The target is TraW, a type-F conjugative transfer system protein from Pseudomonadota.

Target sequence: MAKLINYFSLSLLLVPTLLAKDLGCHGELFSIKEESLLEVIKRRLLNMQESGTLETYQKQLAEHAKKKALTPKPLHHIHHTQLPRSFYYDPTITLSEDLKDHEGRLFGRQGDKANPLEIIPLTKELLFIDGEDEPQVTWALSRTFPSKIILIKGQSLKLEERHHRPFYFDQLGLLTGRLGIKQVPARVFQEGTRLKIEELNINQLRSSHNE

Starting sequence of the 77-residue minibinder: SSRLERLKLQSSFFVYIVKEFEKMLEPDGLQYINEFEEAVYEADTEEEIEEVIRDGIRYYNDTGKGTSANLLKALLQ

Backbone model:
């Protein structure tokens, strides 16, 4: 919430400057008076301010920025699970370069390998869902193990308001792309020193009421 | 001292791996690991670096990350 408000405030502070560039009078070739571009822009901004048009334009920009933040770009390449599958992801890091501290002392060598899951656990399951599919939302909310719900489609902030818990979004598909997820709902959890990824069929999951 | 240097280098490796993991999977932890990294850098005595590591042990125990806390405890051996 605060991050969205700060983003809007910054955008509003920049709007008058950007508009001034777009309102030039370059096309007035037959003008008897040679007015500077800055004077024409200044006059237009003053006229907009006096008429209330500037205030209306700033409100419209704030609403557009708010709408864009509320409706993240969907990941159209990720589909509802047709054929369930599961696979492992090895999070092992191979150092691409020597690592030195601020004093130049070497603490890691290029080519060294480390598995983060030997150092820090994944404490929540990751649940990737289509947030516009109510059965998937219901399934994710029914999980009793600690989880982080990550959307590939839908309005995360509206779902958070409705259900009183965080919903995240995989912006640009960075996380699903890294993990190799192609279908949702998908469940990611630690199994030993690896991540296990399960792409599940929502209709098969709905039969688990008796279990 | 060699103990100070060892603890700072081992803590720096811990910081690097934790940051790479948290950037990907648990970004909420980045605030703490960045503060921990700065504290490791600023420690100038064995007592100071040991206190930084003990704070990490408490934090990771309190946030359910016993693997991390146990690794940090082992550094103090």
């Amino acid at each position: 919430m605060a991050k969205l408000i700060n983003y809007f405030s910054l955008s509003l502070l920049l709007v008058p400057t950007l508009l001034a560039k777009d309102l030039g009078c370059h096309g007035e070739l037959f003008s008897i008076k040679e007015e500077s571009l800055l004077e024409v822009i200044k006059r237009r901004l003053l006229n907009m301010q006096e008429s209330g048009t500037l205030e209306t334009y700033q409100k419209q920009l704030a609403e557009h920025a708010k709408k864009k933040a509320l409706t993240p770009k969907p990941l159209h390449h990720i589909h509802h699970t047709q054929l369930p599958r599961s696979f492992y992801y090895d999070p092992t890091i191979t150092l691409s370069e020597d690592l030195k501290d601020h004093e130049g002392r070497l603490f890691g060598r290029q080519g060294d390998k480390a598995n983060p899951l030997e150092i820090i656990p994944l404490t929540k399951e990751l649940l990737f869902i289509d947030g516009e599919d109510e059965p998937q939302v219901t399934w994710a909310l029914s999980r009793t193990f600690p989880s982080k719900i990550i959307l590939i489609k839908g309005q995360s902030l509206k779902l958070e308001e409705r259900h009183h818990r965080p919903f995240y979004f995989d912006q640009l598909g960075l996380l699903t792309g890294r993990l190799g997820i192609k279908q949702v709902p998908a469940r990611v959890f630690q199994e030993g020193t690896r991540l296990k990824i399960e792409e599940l069929n929502i209709n098969q999951l709905r039969s688990s009421h008796n279990e | 001292s060699s103990r100070l240097e060892r603890l700072k280098l081992q803590s720096s490796f811990f910081v690097y791996i934790v940051k790479e993991f948290e950037k990907m999977l648990e970004p909420d932890g980045l605030q703490y690991i960045n503060e921990f990294e700065e504290a490791v850098y600023e420690a100038d005595t064995e007592e100071e670096i040991e206190e930084v590591i003990r704070d990490g042990i408490r934090y990771y125990n309190d946030t359910g990350k016993g693997t991390s806390a146990n690794l940090l405890k082992a550094l103090l051996q």

All structures and outcomes here come from computed models of the complex, not from measurements.

How does F21Q+E26M+L71Q compare with the starting design, the initial parent sequence? Binder F21, on helix 1, lies against target P116, L117, I120, P121 and L122. Loop residue E26 touches target L122 and hydrogen-bonds to T123, while L71 on helix 4 meets target I119.

The mutant ranks far worse. The binder shifts: Q21 hydrogen-bonds to the target backbone at P116 and I120, M26 moves to target K148, I150 and L175, and Q71 touches target I119 and I120. Losing both the aromatic cover on a hydrophobic patch and the T123 bonds probably hurts, though the effects cannot be separated.

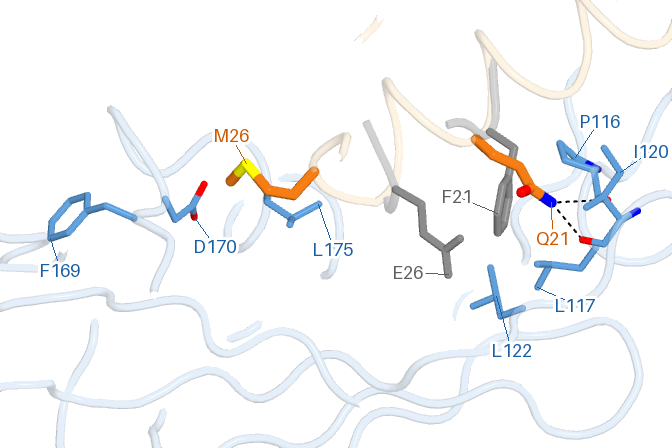
F21Q and E26M, with old side chains in gray, new ones in orange and target residues, including P116, L117, I120, L122 and L175, in blue. Dashes in these pictures mark polar contacts in a single prediction; the description keeps to bonds found in a majority of the models.

Binder K65, in the loop before helix 4, rests against target I120, P121 and T123. What does K65F do?

Predicted affinity decreases sharply, and the model cannot place the binder reliably. Lysine's flexible chain can touch nonpolar groups while its charge stays in water, an arrangement a rigid ring may be unable to copy.

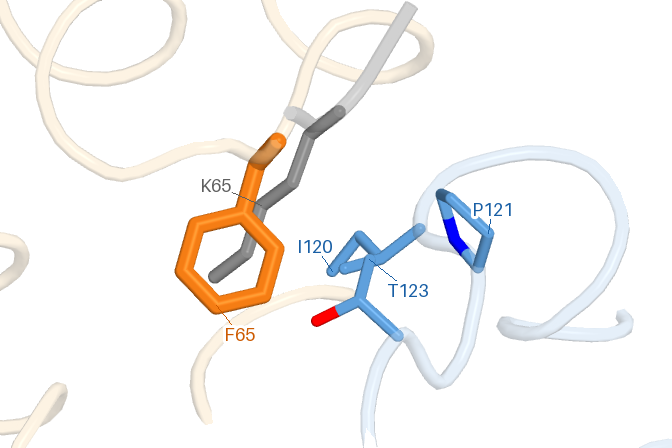
K65F beside target I120, P121 and T123.

What follows from Y41E, on helix 2, where the binder's tyrosine touches target H102?

The ranking is about the same, and the parent sequence is kept. Glutamate still reaches H102, which suggests that this contact does not require an aromatic ring.

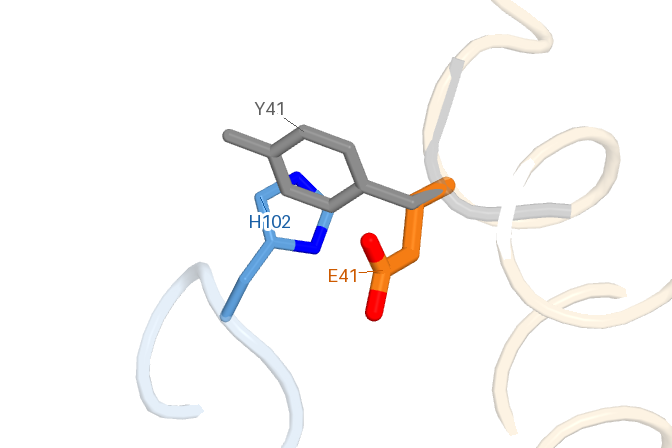
Y41E next to target H102.

On binder helix 1, I17 contacts target A114, P116 and I119, and E22 contacts target I120. T63 on helix 3 has no consistent partner. How does I17L+E22W+T63N fare?

It comes out far behind in the prediction, with no dependable binding geometry. Altered branching at 17 or tryptophan's bulk at 22 could disturb the fit of helix 1, but no single mutation can be blamed.

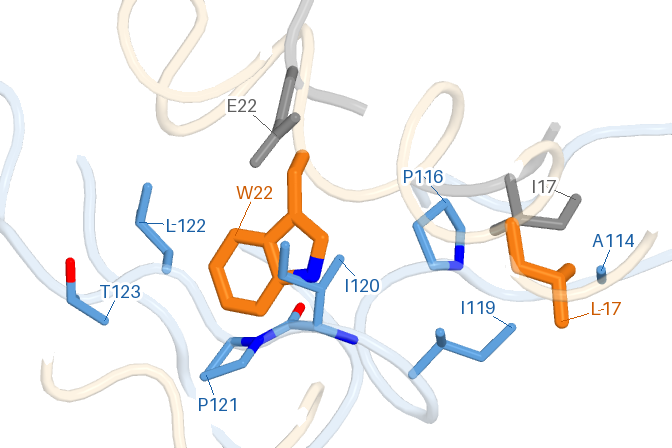
I17L and E22W laid onto the parent's pose, near target A114, P116 and I119 through T123.

F14 on binder helix 1 leans on target I119. What is the effect of F14D?

Predicted affinity is lower. Aspartate still touches I119, but the binder sits in a different orientation. A small, charged side chain is probably a poor substitute for a ring beside this hydrophobic residue.

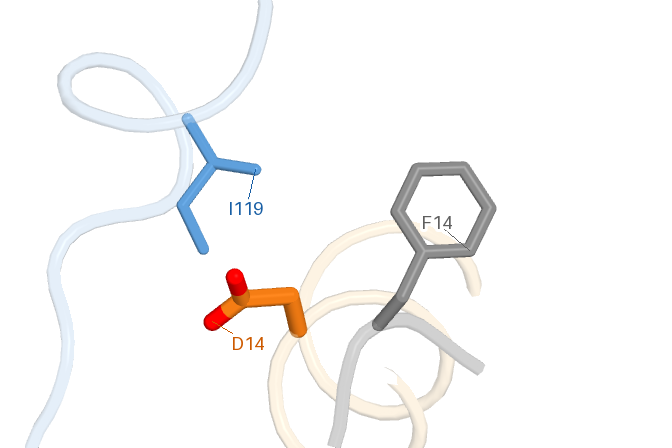
F14D with target I119.

Binder S68, on helix 4, hydrogen-bonds to the backbone of target I119 through both its own backbone and its hydroxyl. Where does S68V rank?

By the model, this mutant is far less likely to bind, and its placement is uncertain. Valine has no hydroxyl, so it removes one bond and may crowd the close approach that the other needs.

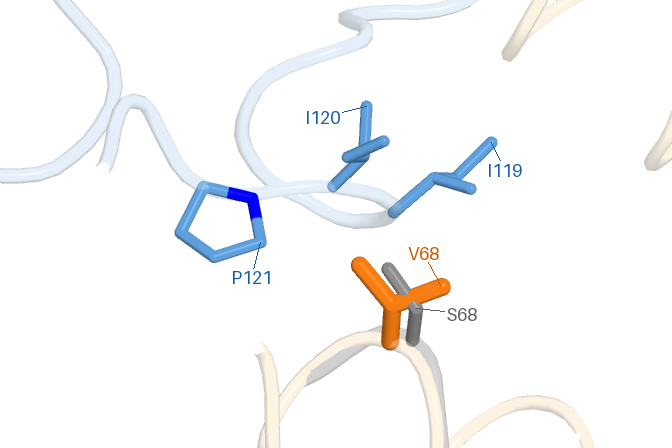
S68V overlaid on the parent's pose, with target I119, I120 and P121.

What happens with S12L, on helix 1, where the binder's serine sits against target F107?

Predicted affinity increases greatly, and this mutant becomes the parent sequence. L12 meets the same ring, while binder Y41 gains a contact with target D101. Leucine probably covers the aromatic surface more fully than a small, polar serine can, improving a contact without changing the partner.

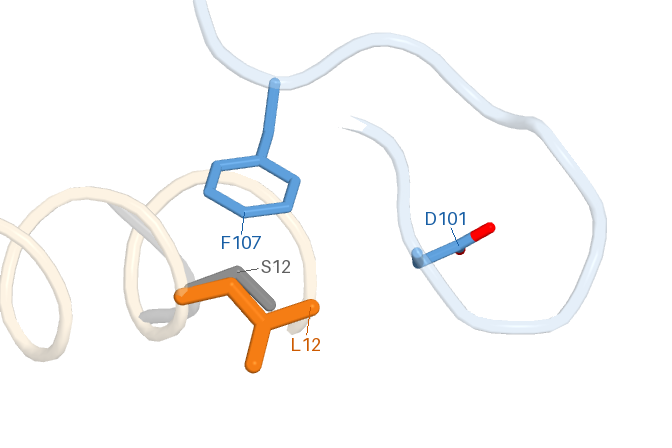
S12L near target D101 and F107.

Binder E20, on helix 1, touches target I93. How does E20M compare with the new parent sequence?

It ranks worse. Methionine keeps the I93 contact, binder I17 also reaches I93, and binder L25 meets target L122. These contacts do not explain the decline, but they show that a more hydrophobic contact need not be favored.

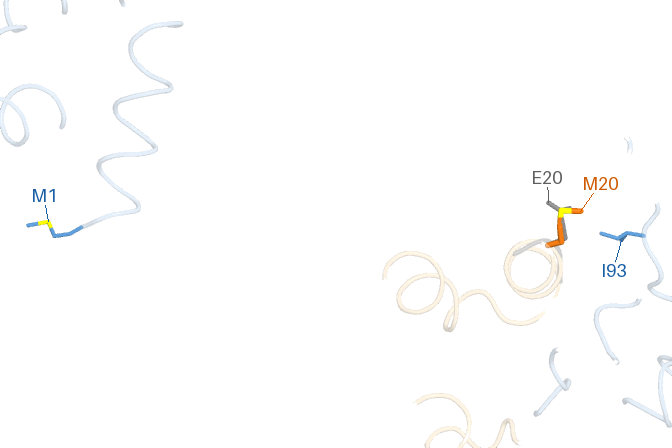
E20M with target M1 and I93.

Y16 on binder helix 1 spans target L95 and L99. What does the model make of Y16V?

The mutant falls far behind, and no reliable complex emerges. Valine is probably too short to bridge the two leucines, and its branching close to the backbone is not ideal in a helix.

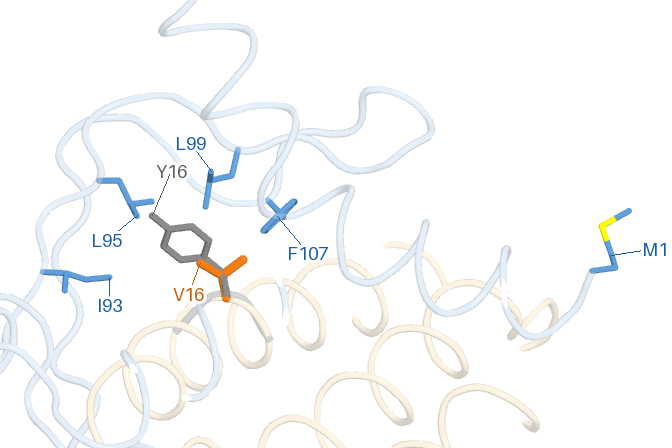
Y16V among target I93, L95, L99 and F107.

Does E22D alter the prediction, given that this helix 1 glutamate lies against target I120?

Predicted affinity is much lower. D22 has no steady partner, and binder V18, F21 and E26 lose target I120, P121 and L122, respectively, although binder L12 gains target D101. Since the charge is unchanged, glutamate's extra methylene probably matters, reaching I120 and helping to seat its neighbors.

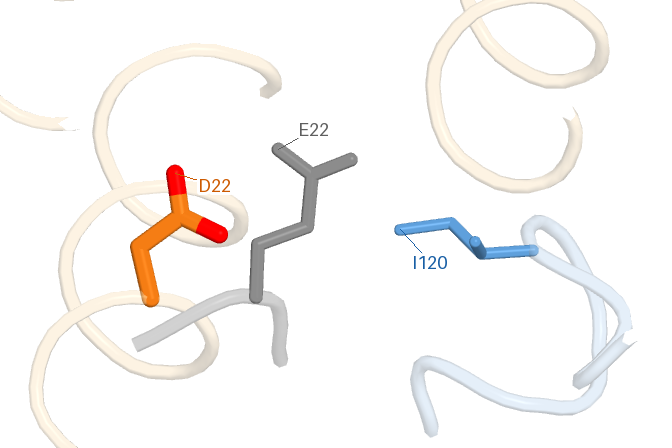
E22D beside target I120.

In the parent sequence, L9 on helix 1 touches target D101, R105 and F107, while K23 on helix 1 and D28 on helix 2 make no lasting contact. How does L9P+K23S+D28E rank?

It comes out about level and is not carried forward. P9 keeps only target F107, S23 stays free, and binder E5 loses its salt bridge to target R105. E28 forms a salt bridge with target K148. That gain may offset the losses near the start of helix 1, where proline could distort the backbone.

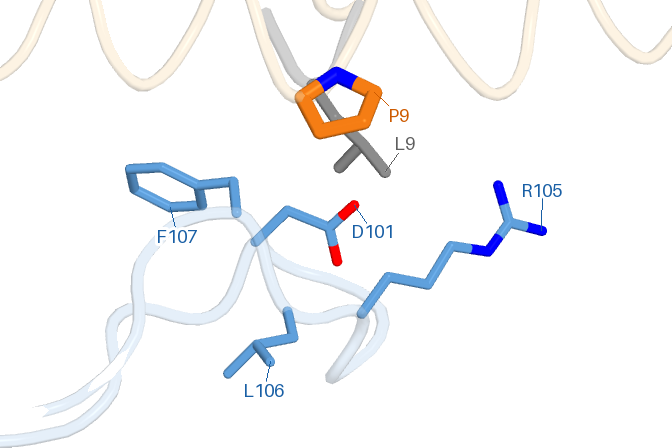
L9P near target D101, R105, L106 and F107.

What about I17E+G64V+K65I? Binder I17 sits among target A114, P116 and I119. In the binder's loop, G64 grazes target P121 and T123, and K65 contacts both of these and target I120.

The model makes binding far less likely and gives no trustworthy pose. Plausible causes include burying a charge at 17, losing glycine's backbone freedom at 64 and replacing the flexible lysine at 65. Their shares are unknown.

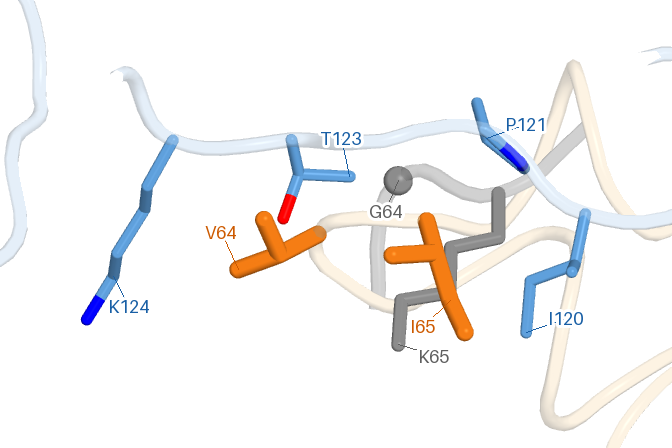
K65I and G64V superimposed on the parent's pose, with target I120, P121, T123 and K124.

Binder L25, at the end of helix 1, only brushes target L122, L126, K148, L175 and L195. Binder D28 has no steady partner, and S68 bonds to the backbone of target I119. What results from L25F+D28E+S68T?

This mutant ranks better and becomes the parent sequence, with S12L retained. F25 settles against target L175, L179 and L195, and E28 forms a salt bridge with target K148. T68 keeps the hydroxyl bond to target I119, though the backbone-to-backbone bond and binder T67's contact with I119 disappear.

The larger ring probably fills a hydrophobic patch that leucine hardly reaches, and threonine's hydroxyl may be why it is tolerated where valine is not. None of the three mutations is tested alone, so the credit belongs to the set.

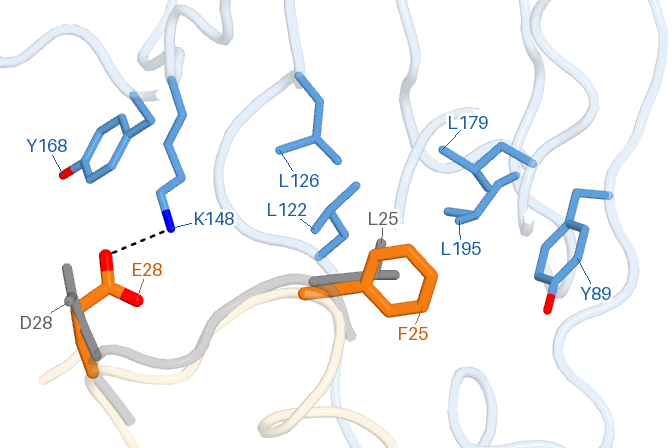
L25F and D28E among target L122, L126, K148, Y168, L179 and L195.

Binder L9 now touches target R105 and F107, L12 shares that ring, and I17 meets target A114, P116 and I119. How does L9N+L12I+I17L compare?

Predicted affinity drops steeply. The binder shifts, N9 loses target R105, I12 only skims target D101, H102 and F107, and L17 trades target P116 for I93. Binder E5, F13 and Y41 also lose contacts. Leucine and isoleucine are equal in size, so their shapes may matter here, though the polar N9 could contribute too.

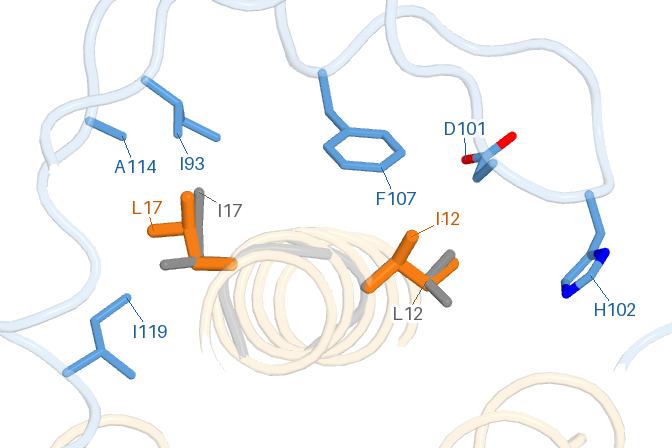
I17L and L12I, with the old binder laid onto the new pose, near target I93, F107, A114 and I119.

Binder E5 and E28 form salt bridges with target R105 and K148, respectively, and F13 on helix 1 contacts target F107 and A114. Where does E5D+F13M+E28K land?

It comes out far behind in the prediction. D5 retains its bridge, M13 keeps only target F107, and K28 loses its bridge and just grazes target Y168. Binder L12 and F25 pick up contacts, evidently without compensating. A positive charge near target K148 and the missing ring at 13 are both plausible costs.

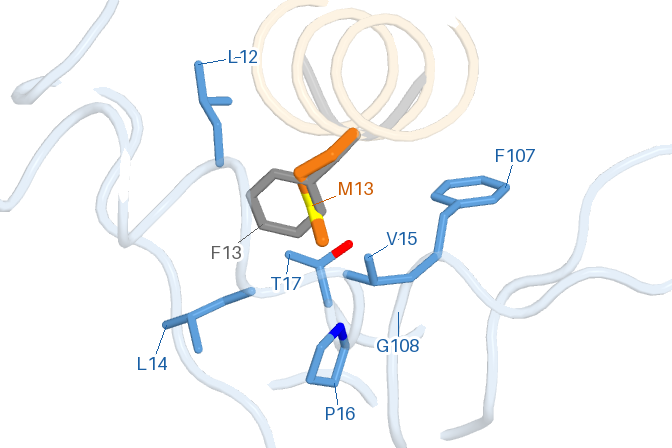
F13M, with the old binder laid onto the new pose, near target residues including F107 and G108.

What does L12M+E26D+K65E do? Binder L12 covers target F107, while E26 and K65 both reach target T123, the former by hydrogen bonds, and touch the nonpolar residues just before it.

It ranks far worse, leaving the binder's position unresolved. Aspartate may be too short for the T123 bonds, methionine may cover F107 less snugly, and position 65 reverses its charge. Without a clear structure, these remain possibilities.

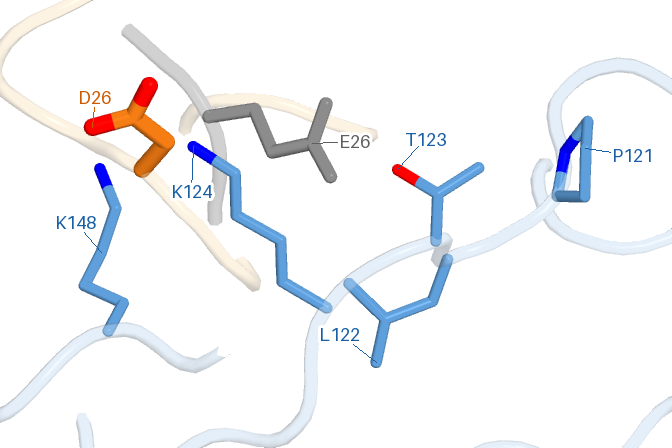
E26D with target P121 through K124 and K148.

Binder V18 and E22, on helix 1, both touch target I120, and binder E28 pairs with target K148. How does V18W+E22D+E28H fare?

By the model, it is much less likely to bind. W18 still meets I120, D22 does not, and H28 exchanges the salt bridge for a hydrogen bond to target Y168. Binder F21 loses target P121, and F25 slips from target L175 and L179 toward L126. E22D is costly alone and could explain much of this, so the effects of the other two are unclear.

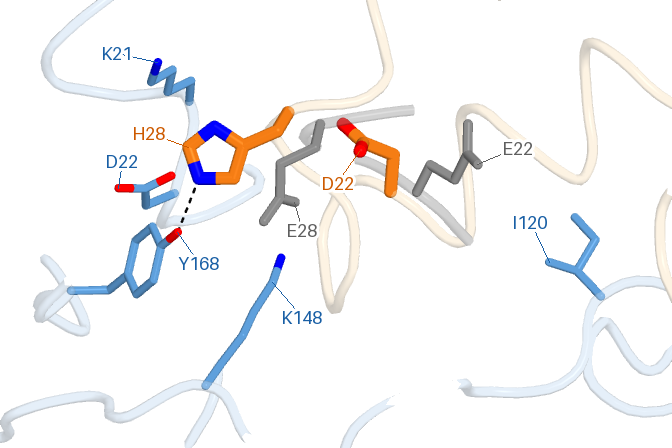
E28H and E22D near target I120, K148 and Y168.

What is the effect of I17V, where the binder's isoleucine lies against target A114, P116 and I119?

Predicted affinity is essentially unchanged, and the parent sequence stays. Valine keeps the same partners, while binder F13 gains target G108 and binder F21 loses target P121. Valine branches at the same carbon as isoleucine, which may preserve the fit. Leucine and glutamate appear here only alongside other mutations, so a need for that branching is unproven.

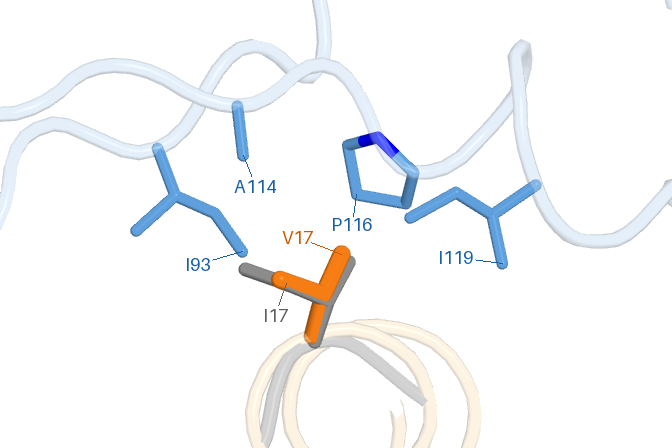
I17V among target I93, A114, P116 and I119.

The best design overall carries S12L+L25F+D28E+S68T. It ranks far better than the start, and its interface is predicted with confidence.

Final sequence: SSRLERLKLQSLFFVYIVKEFEKMFEPEGLQYINEFEEAVYEADTEEEIEEVIRDGIRYYNDTGKGTTANLLKALLQ

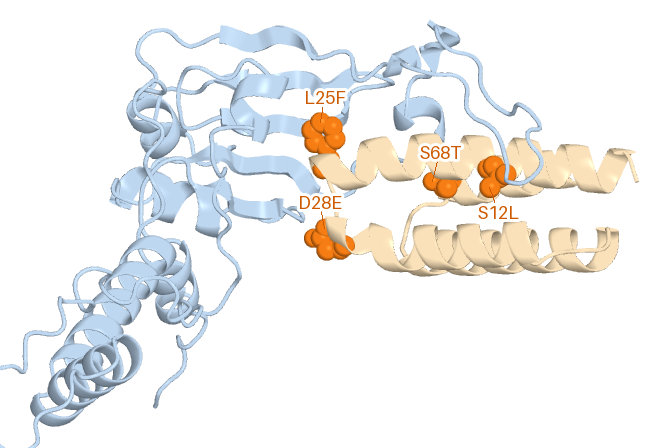
The whole final complex, with the target in pale blue, the binder in pale orange and the side chains that differ from the start as orange spheres.

Against TraW, the predictions favor a long, mostly hydrophobic face on binder helix 1. Leucine at 12 and phenylalanine at 13 cover target F107, and tyrosine at 16 spans target L95 and L99. Phenylalanines at 14 and 21, with isoleucine or valine at 17, meet the target stretch from A114 to L122. Phenylalanine at 25, favored as part of a set, extends this face to target L175, L179 and L195.

Around that face, the predictions favor polar side chains with the reach to meet their partners: glutamate at 22 for target I120, at 26 for target T123 and at 28 for target K148. They also favor lysine at 65 and a hydroxyl at 68 for the backbone of target I119, while position 41 accepts either tyrosine or glutamate.

They disfavor shortening the side chain at 16 or 22, aspartate at 14, methionine at 20, phenylalanine at 65 and valine at 68. Added hydrophobicity is predicted to help only at particular sites, most clearly where a small side chain faces target F107.